The target was an SCP2 domain-containing protein from Bacteria.

Target sequence: MTAQQIFQEKITERLKERADKILAINSIYEFKVTGEASGDSIWTLDLTQPGGKISQGSGGQAKCTVTISVNDLSDIVEKKLNPQMAFMSGKLKVVGDMGLALKLGNIL

Starting antibody Fv, heavy and light chains, each numbered sequentially from its first residue: VH: EVQLVESGGGVVQPGRSLRLSCAASGFTFSEYNMHWVRQAPGKGPEWVAVISFDGSATHSADSVKGRFTISRDNSFNTLYLQMNSLGPEDTAVYYCARLELLKSRGGKRFFRLFWGQGTLVTVSS VL: QSVLTQPPSVSGAPGQRVTISCTGSSSNIGSKPVVHWYQQLPGRAPKLLIFDNNKRPSGVPDRFSGSKSGTSASLAITGLQTEDEAYYYCQSYDDRLASMVFGGGTKVTVL

The predicted pose of the binder on its target:
Amino acid sequence: MTAQQIFQEKITERLKERADKILAINSIYEFKVTGEASGDSIWTLDLTQPGGKISQGSGGQAKCTVTISVNDLSDIVEKKLNPQMAFMSGKLKVVGDMGLALKLGNIL
Amino acid sequence: EVQLVESGGGVVQPGRSLRLSCAASGFTFSEYNMHWVRQAPGKGPEWVAVISFDGSATHSADSVKGRFTISRDNSFNTLYLQMNSLGPEDTAVYYCARLELLKSRGGKRFFRLFWGQGTLVTVSS
Amino acid sequence: QSVLTQPPSVSGAPGQRVTISCTGSSSNIGSKPVVHWYQQLPGRAPKLLIFDNNKRPSGVPDRFSGSKSGTSASLAITGLQTEDEAYYYCQSYDDRLASMVFGGGTKVTVL
């Protein structure tokens, strides 16, 4: 899958399924997706709004920045890789608030 | 071939400090998040702390927050746990741990904790 | 106290089935994180027995099985053997605590 498909289709659907948990996180994430032939992309996941908001690019206000390859991210959304364990193993490379990174299992 | 060797445990009085070390070999240490997990005698394991691969981010259990500090030195492939203000409730075997990524027959990836042998910390009054 | 609740012991004769419960809450097992199970022999670190609720790593016999429902998980051992005498721990993740959480352990005794 491409990064755009993952964020706009899979993660968007997941946010709708888990709206109550998403709002409880009440924070902003930034994802850097690597390993695509078109180059790396940046995605902002704003969970301070009901239902969450996904946008392309950096807003500069994320409390948690995550770097992950498109292949690993595809495996997460296809349920081949457990997202909480991907975080705990370091496949999701984290800068910033580690506690927020631990909550990504509710989104992915 | 992956090895994690903990050291620095011992018997200490309440209120004192200890620093645990974990020497890592057989893998590229700087590519993995690292963990401390402890197990009190006769009880289940308790996760203590995690540090990101580059040391830039850490998180600790509430039971040790403010007293314990996880750190790493990637130049020496070593993980540390600084334990301050120790009390009897901190008595446990302390394990250095890494998550291993494995693959099942169905192509699904899963994780297991790879644990060292542990080092015993006894806080005795 | 352990975040996940397990019975302190269960026992069975060789060949019997035993089950071990693991009771959590809406902030852990009930919030869709997976459950793993570990076997711990005396003097050893725990070893992974069941992952992702019900999956077995290579080398784990099929007499070990796991399940998850609601806020609880269960490990079943069928055809109980003397080498199954060990401590068993469930493990999950708690969203509120932002941490790995474990059960207090269950000793399986083979009569």

The structures and binding effects described here were all computed by structure-based prediction; none was measured.

The first step made two mutations in the heavy chain of the starting design, Ser56Lys in CDR-H2 and Leu99Val in CDR-H3. Ser56 had only grazed target Val94 and Val95, while Leu99 lay against target Met85, Met88 and Ser89. The pair ranked level with the starting design, which was kept. Lys56 found no lasting contact on the target, and Val99 still covered Met88 and Ser89 but no longer reached Met85. Valine is smaller than leucine but equally nonpolar, which may be why so little changed.

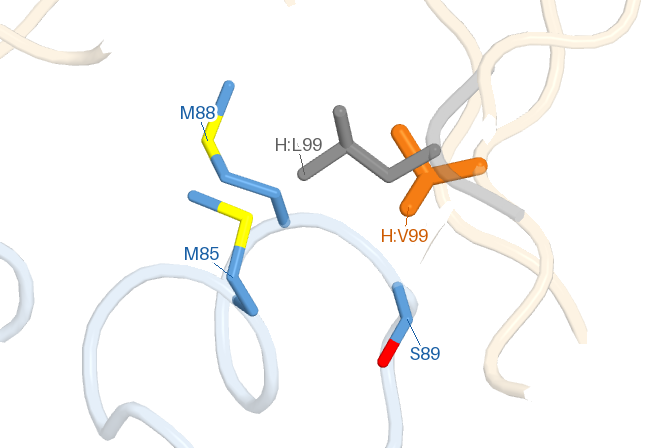
Heavy-chain Leu99Val, with the old side chain in gray, the new one in orange and target residues Met85, Met88 and Ser89 in blue. In every panel, a dashed line is a polar contact in that particular model; the discussion ignores those that don't recur across predictions.

The second step combined heavy-chain Asp54Asn and Ala57Leu, both in CDR-H2, with light-chain Tyr93Phe in CDR-L3. Asp54 had no steady contact with the target, Ala57 touched target Met98, and Tyr93 rested on target Gln84 and Met85. The triple mutant ranked far better than the starting design and became the best design so far, so all three mutations were carried forward. Leu57 now covered Val94 as well as Met98, Phe93 added Met88 to its contacts, and Asn54 made slight contact with Val95. Elsewhere, the backbone of heavy-chain Glu31 gained a hydrogen bond to target Lys93, and heavy-chain Asn33 came up against Met88. The larger nonpolar surface probably helped, but the three mutations cannot be separated.

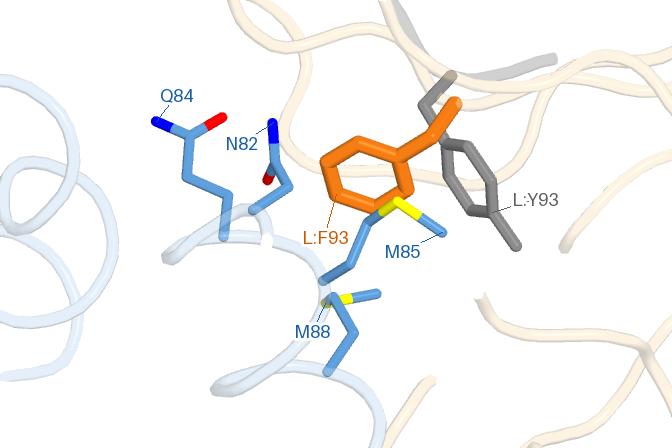
Light-chain Tyr93Phe, with the old binder laid onto the new pose, beside target residues Asn82, Gln84, Met85 and Met88.

The third step introduced heavy-chain Phe53Gln in CDR-H2, heavy-chain Leu101Tyr in CDR-H3 and light-chain Asp95Asn in CDR-L3. Phe53 had lain over target Lys93, whereas Leu101 touched target Leu81 and Lys91 only lightly, as Asp95 did target Gln84. The combination came out far behind the best design so far, which was retained. The prediction gave no dependable placement for the mutant, so its new contacts cannot be read. Losing the aromatic ring at heavy-chain position 53 may have contributed, though no one mutation can be blamed.

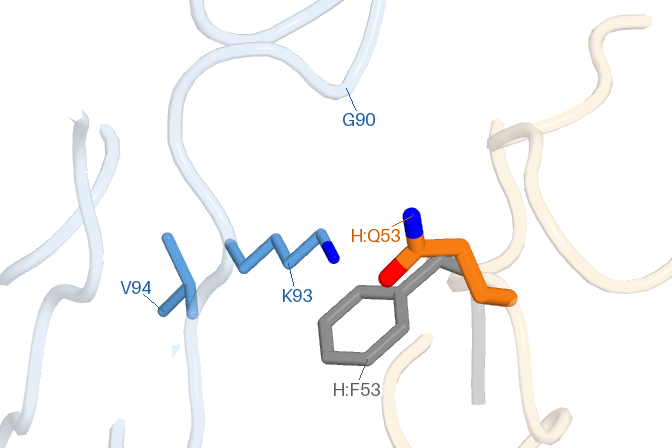
Heavy-chain Phe53Gln, with target residues Gly90, Lys93 and Val94.

In the fourth step, heavy-chain Leu99Glu in CDR-H3 was paired with light-chain Ala98Val in CDR-L3. Leu99 sat against target Met88 and Ser89, and Ala98 against target Leu102. Binding was predicted to weaken greatly, and the best design so far stayed in place. Neither new side chain could be positioned reliably. A negative charge is a poor match for a site lined by methionine, so Glu99 is the likelier culprit, but the pair was not tested apart.

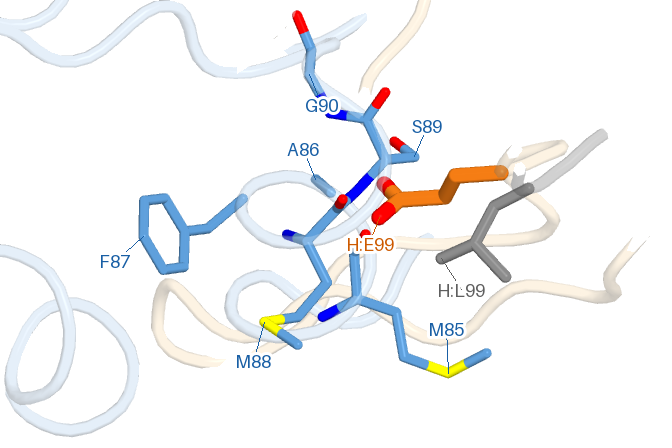
Heavy-chain Leu99Glu, laid onto the earlier design's pose, with target residues Met85, Ala86, Phe87, Met88, Ser89 and Gly90.

The fifth step was a single mutation, heavy-chain Thr58Arg in CDR-H2, at a residue that had only brushed target Met98. It made no clear difference to the ranking, and the best design so far was left unchanged. Arg58 touched Met98 just as lightly. Around it, heavy-chain Asn33 lost its contacts with Met88, including a hydrogen bond to that residue's backbone, and heavy-chain Val50 also drew away from Met88. Light-chain Lys32 moved near target Arg14 and Arg18, which carry the same charge. These shifts do not account for the level result.

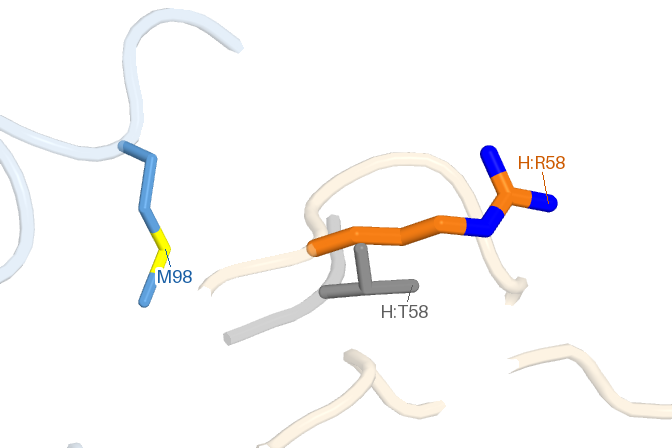
Heavy-chain Thr58Arg, with target residue Met98.

The sixth step tested heavy-chain Phe111Lys in CDR-H3 alone. Phe111 had covered target Leu81, Met85, Ala86 and Ser89. The mutant ranked far worse than the best design so far and was dropped. No trustworthy pose emerged for Lys111. Since nothing else was altered, the loss belongs to this mutation, and a plausible reason is that a charged, flexible side chain replaced an aromatic one in a largely nonpolar patch.

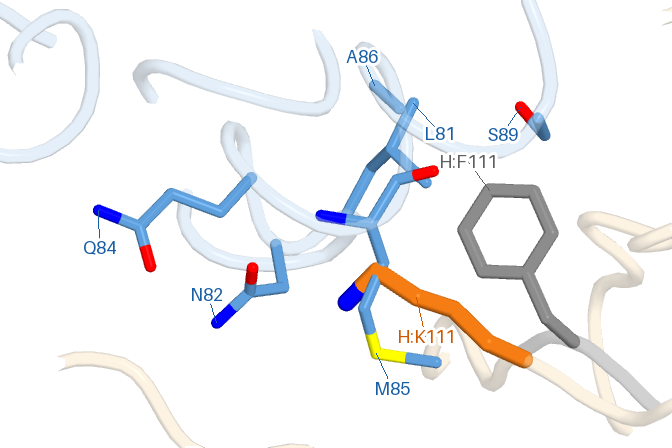
Heavy-chain Phe111Lys, laid onto the earlier design's pose, with target residues Leu81, Asn82, Gln84, Met85, Ala86 and Ser89.

The seventh step joined heavy-chain Phe53Val and Leu99Tyr to light-chain Phe93Tyr, which restored the starting residue at that position. Phe53 had rested on target Lys93, Leu99 on Met88 and Ser89, and Phe93 on Gln84, Met85 and Met88. The trio came out behind in the prediction, so the best design so far was kept. Val53 only skimmed target Gly90, while Tyr99 gained Met85 and Tyr93 held the same three residues as Phe93. The backbone hydrogen bond from heavy-chain Glu31 to Lys93 also disappeared. The smaller side chain at position 53 may have left Lys93 uncovered, but the other two mutations could have mattered as well.

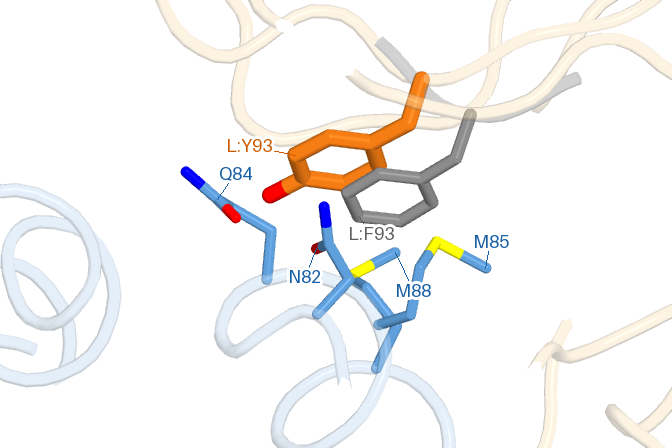
Light-chain Phe93Tyr, with target residues Asn82, Gln84, Met85 and Met88.

The eighth step changed two CDR-H2 residues of the heavy chain, Phe53Tyr and Leu57Ser. Phe53 lay on target Lys93, and Leu57 on target Val94 and Met98. The double mutant ranked worse than the best design so far, which remained the reference. Tyr53 kept Lys93, but Ser57 had only faint contact with Val94, Gly96 and Met98. The whole pose moved, and heavy-chain Asn33, His59 and Phe111 each lost a contact. Serine is small and polar, so the loss of nonpolar cover at position 57 is a reasonable explanation, though not an isolated one.

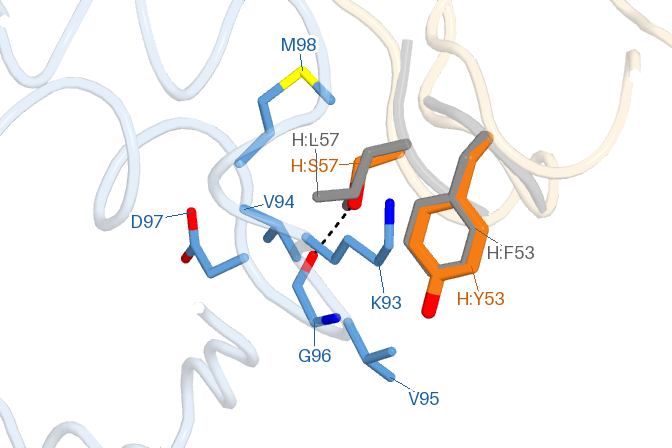
Heavy-chain Leu57Ser and Phe53Tyr, with target residues Lys93, Val94, Val95, Gly96, Asp97 and Met98.

The ninth step paired heavy-chain Glu31Asp in CDR-H1 with light-chain Met100Leu in CDR-L3. Glu31 held target Lys93 through a backbone hydrogen bond and a salt bridge; Met100 had no steady contact with the target. The pair was predicted to strengthen binding and became the best design so far, with both mutations carried forward. Asp31 kept the backbone hydrogen bond but not the salt bridge, and Leu100 now met target Met85. That added nonpolar contact may have outweighed the lost salt bridge, although the two mutations were never separated.

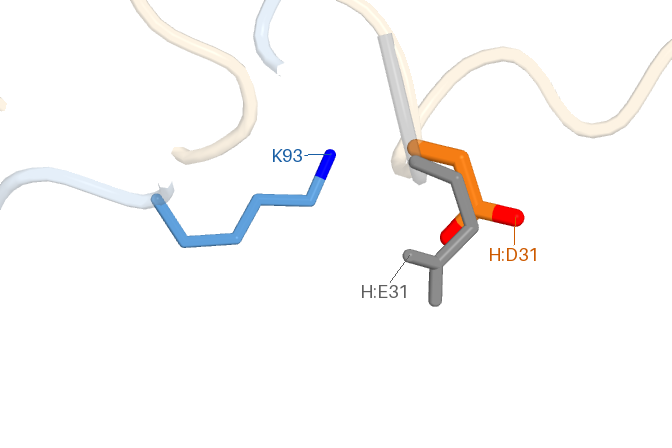
Heavy-chain Glu31Asp, with target residue Lys93.

The tenth step brought together heavy-chain Tyr32Phe in CDR-H1, heavy-chain Phe111Trp in CDR-H3 and light-chain Ala98Asp in CDR-L3. Tyr32 had just touched target Ser89, Phe111 covered Leu81, Met85, Ala86, Ser89 and Lys91, and Ala98 met Leu102. The result ranked far worse, and the best design so far was retained. Phe32 and Asp98 kept their predecessors' contacts, but Trp111 kept only Met85, and both heavy-chain Leu99 and light-chain Leu100 drew off that methionine. The bulkier tryptophan perhaps fitted this site poorly, but the charge introduced at light-chain position 98 is an equally open explanation.

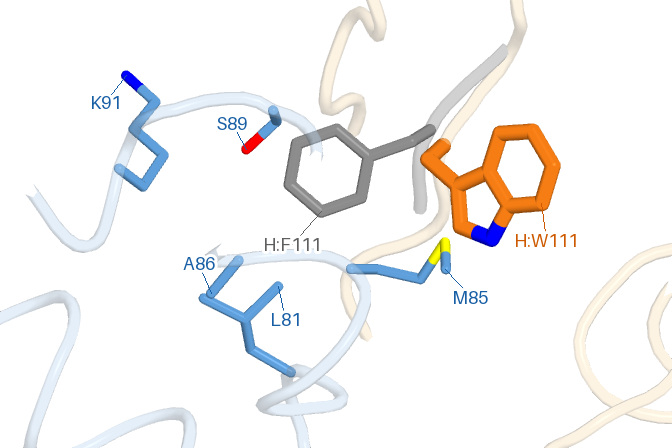
Heavy-chain Phe111Trp, with target residues Leu81, Met85, Ala86, Ser89 and Lys91.

The eleventh step was heavy-chain Asn33Ser in CDR-H1, on its own. Asn33 made a side-chain hydrogen bond to the backbone of target Phe87 and a backbone-to-backbone one with Ser89, and it also touched Met88, Ser89 and Gly90. The mutant came out behind the best design so far and was set aside. Ser33 preserved both hydrogen bonds but touched only Ser89 besides. Its shorter side chain probably covered too little of the target.

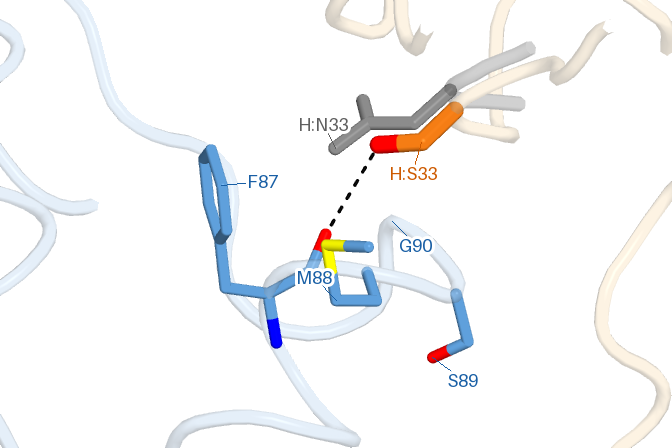
Heavy-chain Asn33Ser, with target residues Phe87, Met88, Ser89 and Gly90.

The twelfth step placed two mutations in CDR-H3 of the heavy chain, Leu99His and Phe111Asp. Leu99 covered target Met85, Met88 and Ser89, and Phe111 covered Leu81, Met85, Ala86, Ser89 and Lys91. Predicted binding weakened greatly, and the best design so far stood. Neither replacement had a pose that could be trusted. Two nonpolar side chains had given way to polar ones over a methionine-rich surface, which probably explains the drop, though not how it divides between them.

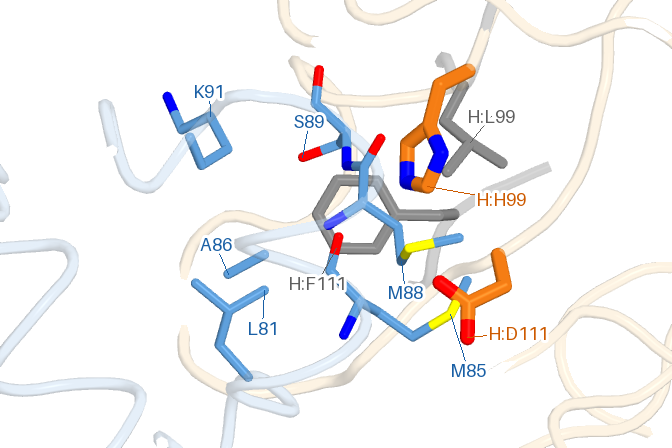
Heavy-chain Phe111Asp and Leu99His, laid onto the earlier design's pose, with target residues Leu81, Met85, Ala86, Met88, Ser89 and Lys91.

The thirteenth step was light-chain Ala98Phe in CDR-L3, by itself. Ala98 had touched only target Leu102. The mutant ranked better, became the best design so far and passed its mutation on. Phe98 met Phe87 and Met88 as well as Leu102, at the cost of one contact between heavy-chain Phe111 and Ala86. A large aromatic side chain can cover more nonpolar surface than alanine, which likely accounts for the predicted gain.

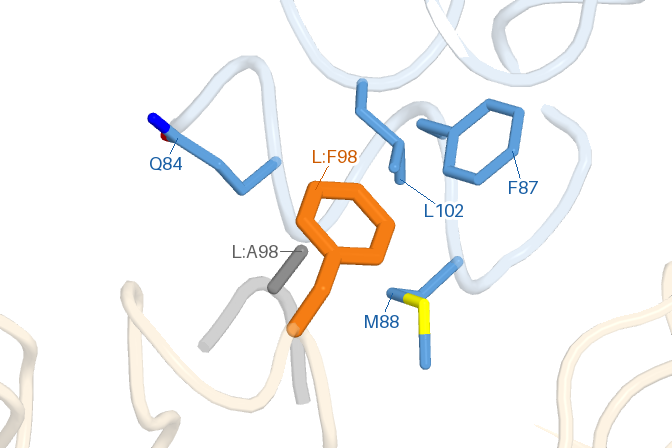
Light-chain Ala98Phe, with target residues Gln84, Phe87, Met88 and Leu102.

The fourteenth step combined heavy-chain Asn33Arg in CDR-H1 with Gly107Val in CDR-H3. Asn33 had the same hydrogen bonds and neighbors as before the serine test, and Gly107 lightly touched target Lys80. The pair ranked far worse, leaving the best design so far in place. No reliable position was predicted for either residue. Arginine is much larger than asparagine and charged, so it may not have fitted at position 33, but Val107 could share the blame.

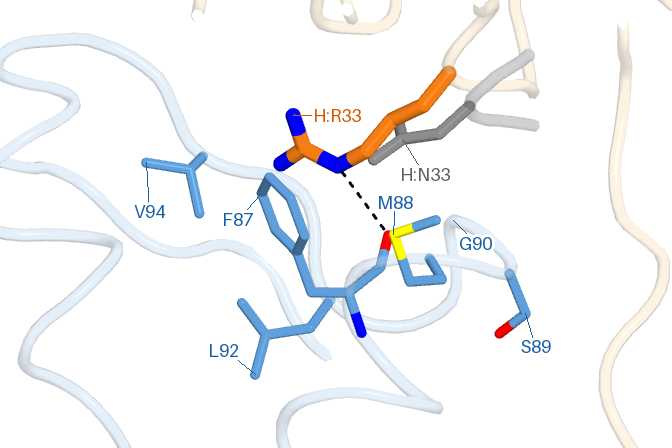
Heavy-chain Asn33Arg, with target residues Phe87, Met88, Ser89, Gly90, Leu92 and Val94.

The fifteenth step returned to heavy-chain Asn33Ser, now with heavy-chain Phe53His and light-chain Pro33Glu in CDR-L1. Asn33 kept the contacts already described, Phe53 lay on target Lys93 and Val95, and Pro33 had no steady contact. The trio was predicted to bind about as well as the best design so far, which was not replaced. Ser33 bonded to the backbones of Phe87 and Gly90 and still touched Met88 and Ser89; His53 kept Lys93 but lost Val95; and Glu33 formed a hydrogen bond to target Asn82. That new bond may have offset losses elsewhere, but the combination cannot show it.

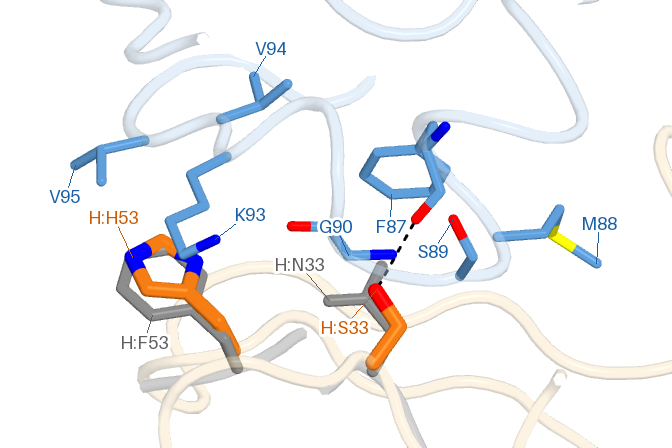
Heavy-chain Asn33Ser and Phe53His, with target residues Phe87, Met88, Ser89, Gly90, Lys93, Val94 and Val95.

The sixteenth step comprised heavy-chain Phe53Leu and Gly107Asn together with light-chain Phe98Tyr. Phe53 covered target Lys93 and Val95, Gly107 skimmed Lys80, and Phe98 touched Phe87, Met88 and Leu102. The combination came out far behind, and the best design so far was unchanged. Leu53 kept only Lys93, Asn107 still skimmed Lys80, and Tyr98 exchanged Phe87 and Met88 for Gln84. The backbone hydrogen bond from heavy-chain Asp31 to Lys93 was lost too. The added polarity of tyrosine may have suited the nonpolar site less well, but these contacts hardly explain so large a drop.

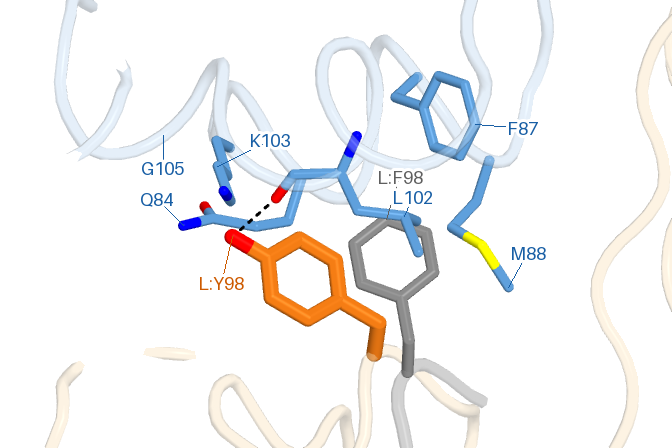
Light-chain Phe98Tyr, with target residues Gln84, Phe87, Met88, Leu102, Lys103 and Gly105.

The best design overall was therefore the one from the thirteenth step, predicted to bind far better than the starting design. It carried heavy-chain Glu31Asp, Asp54Asn and Ala57Leu and light-chain Tyr93Phe, Ala98Phe and Met100Leu.

Final design, heavy and light chains: VH: EVQLVESGGGVVQPGRSLRLSCAASGFTFSDYNMHWVRQAPGKGPEWVAVISFNGSLTHSADSVKGRFTISRDNSFNTLYLQMNSLGPEDTAVYYCARLELLKSRGGKRFFRLFWGQGTLVTVSS VL: QSVLTQPPSVSGAPGQRVTISCTGSSSNIGSKPVVHWYQQLPGRAPKLLIFDNNKRPSGVPDRFSGSKSGTSASLAITGLQTEDEAYYYCQSFDDRLFSLVFGGGTKVTVL

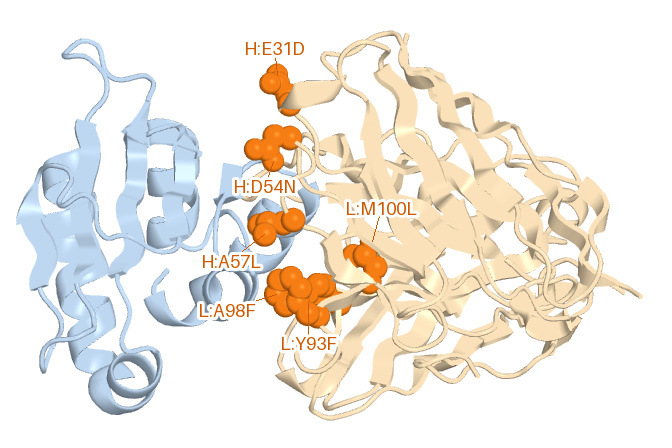
The whole final complex, with the target in pale blue, the binder in pale orange and the side chains that differ from the start as orange spheres.

Taken together, the predictions favored a binder that covers the target's methionine-rich surface with nonpolar side chains. The clearest evidence came from single mutations: phenylalanine was favored over alanine at light-chain position 98 and over lysine at heavy-chain position 111. At heavy-chain position 99, leucine and valine were both tolerated, while glutamate, histidine and tyrosine appeared only in combinations that ranked lower. Leucine at heavy-chain position 57, phenylalanine at light-chain position 93 and leucine at light-chain position 100 fitted the same pattern, but their separate contributions remain unknown.

Other positions called for more specific chemistry. Asparagine at heavy-chain position 33 was favored over serine when tested alone, although serine ranked level in a later combination. Phenylalanine at heavy-chain position 53 covered Lys93 and was never improved upon, with histidine tolerated in one combination. Heavy-chain Arg109 was not varied; its modelled salt bridges to target Asp72 and Asp75 make it a sensible residue to keep. The predictions advised most clearly against lysine at heavy-chain position 111, and more tentatively against other charged or strongly polar replacements at heavy-chain positions 99 and 111, and against arginine at heavy-chain position 33.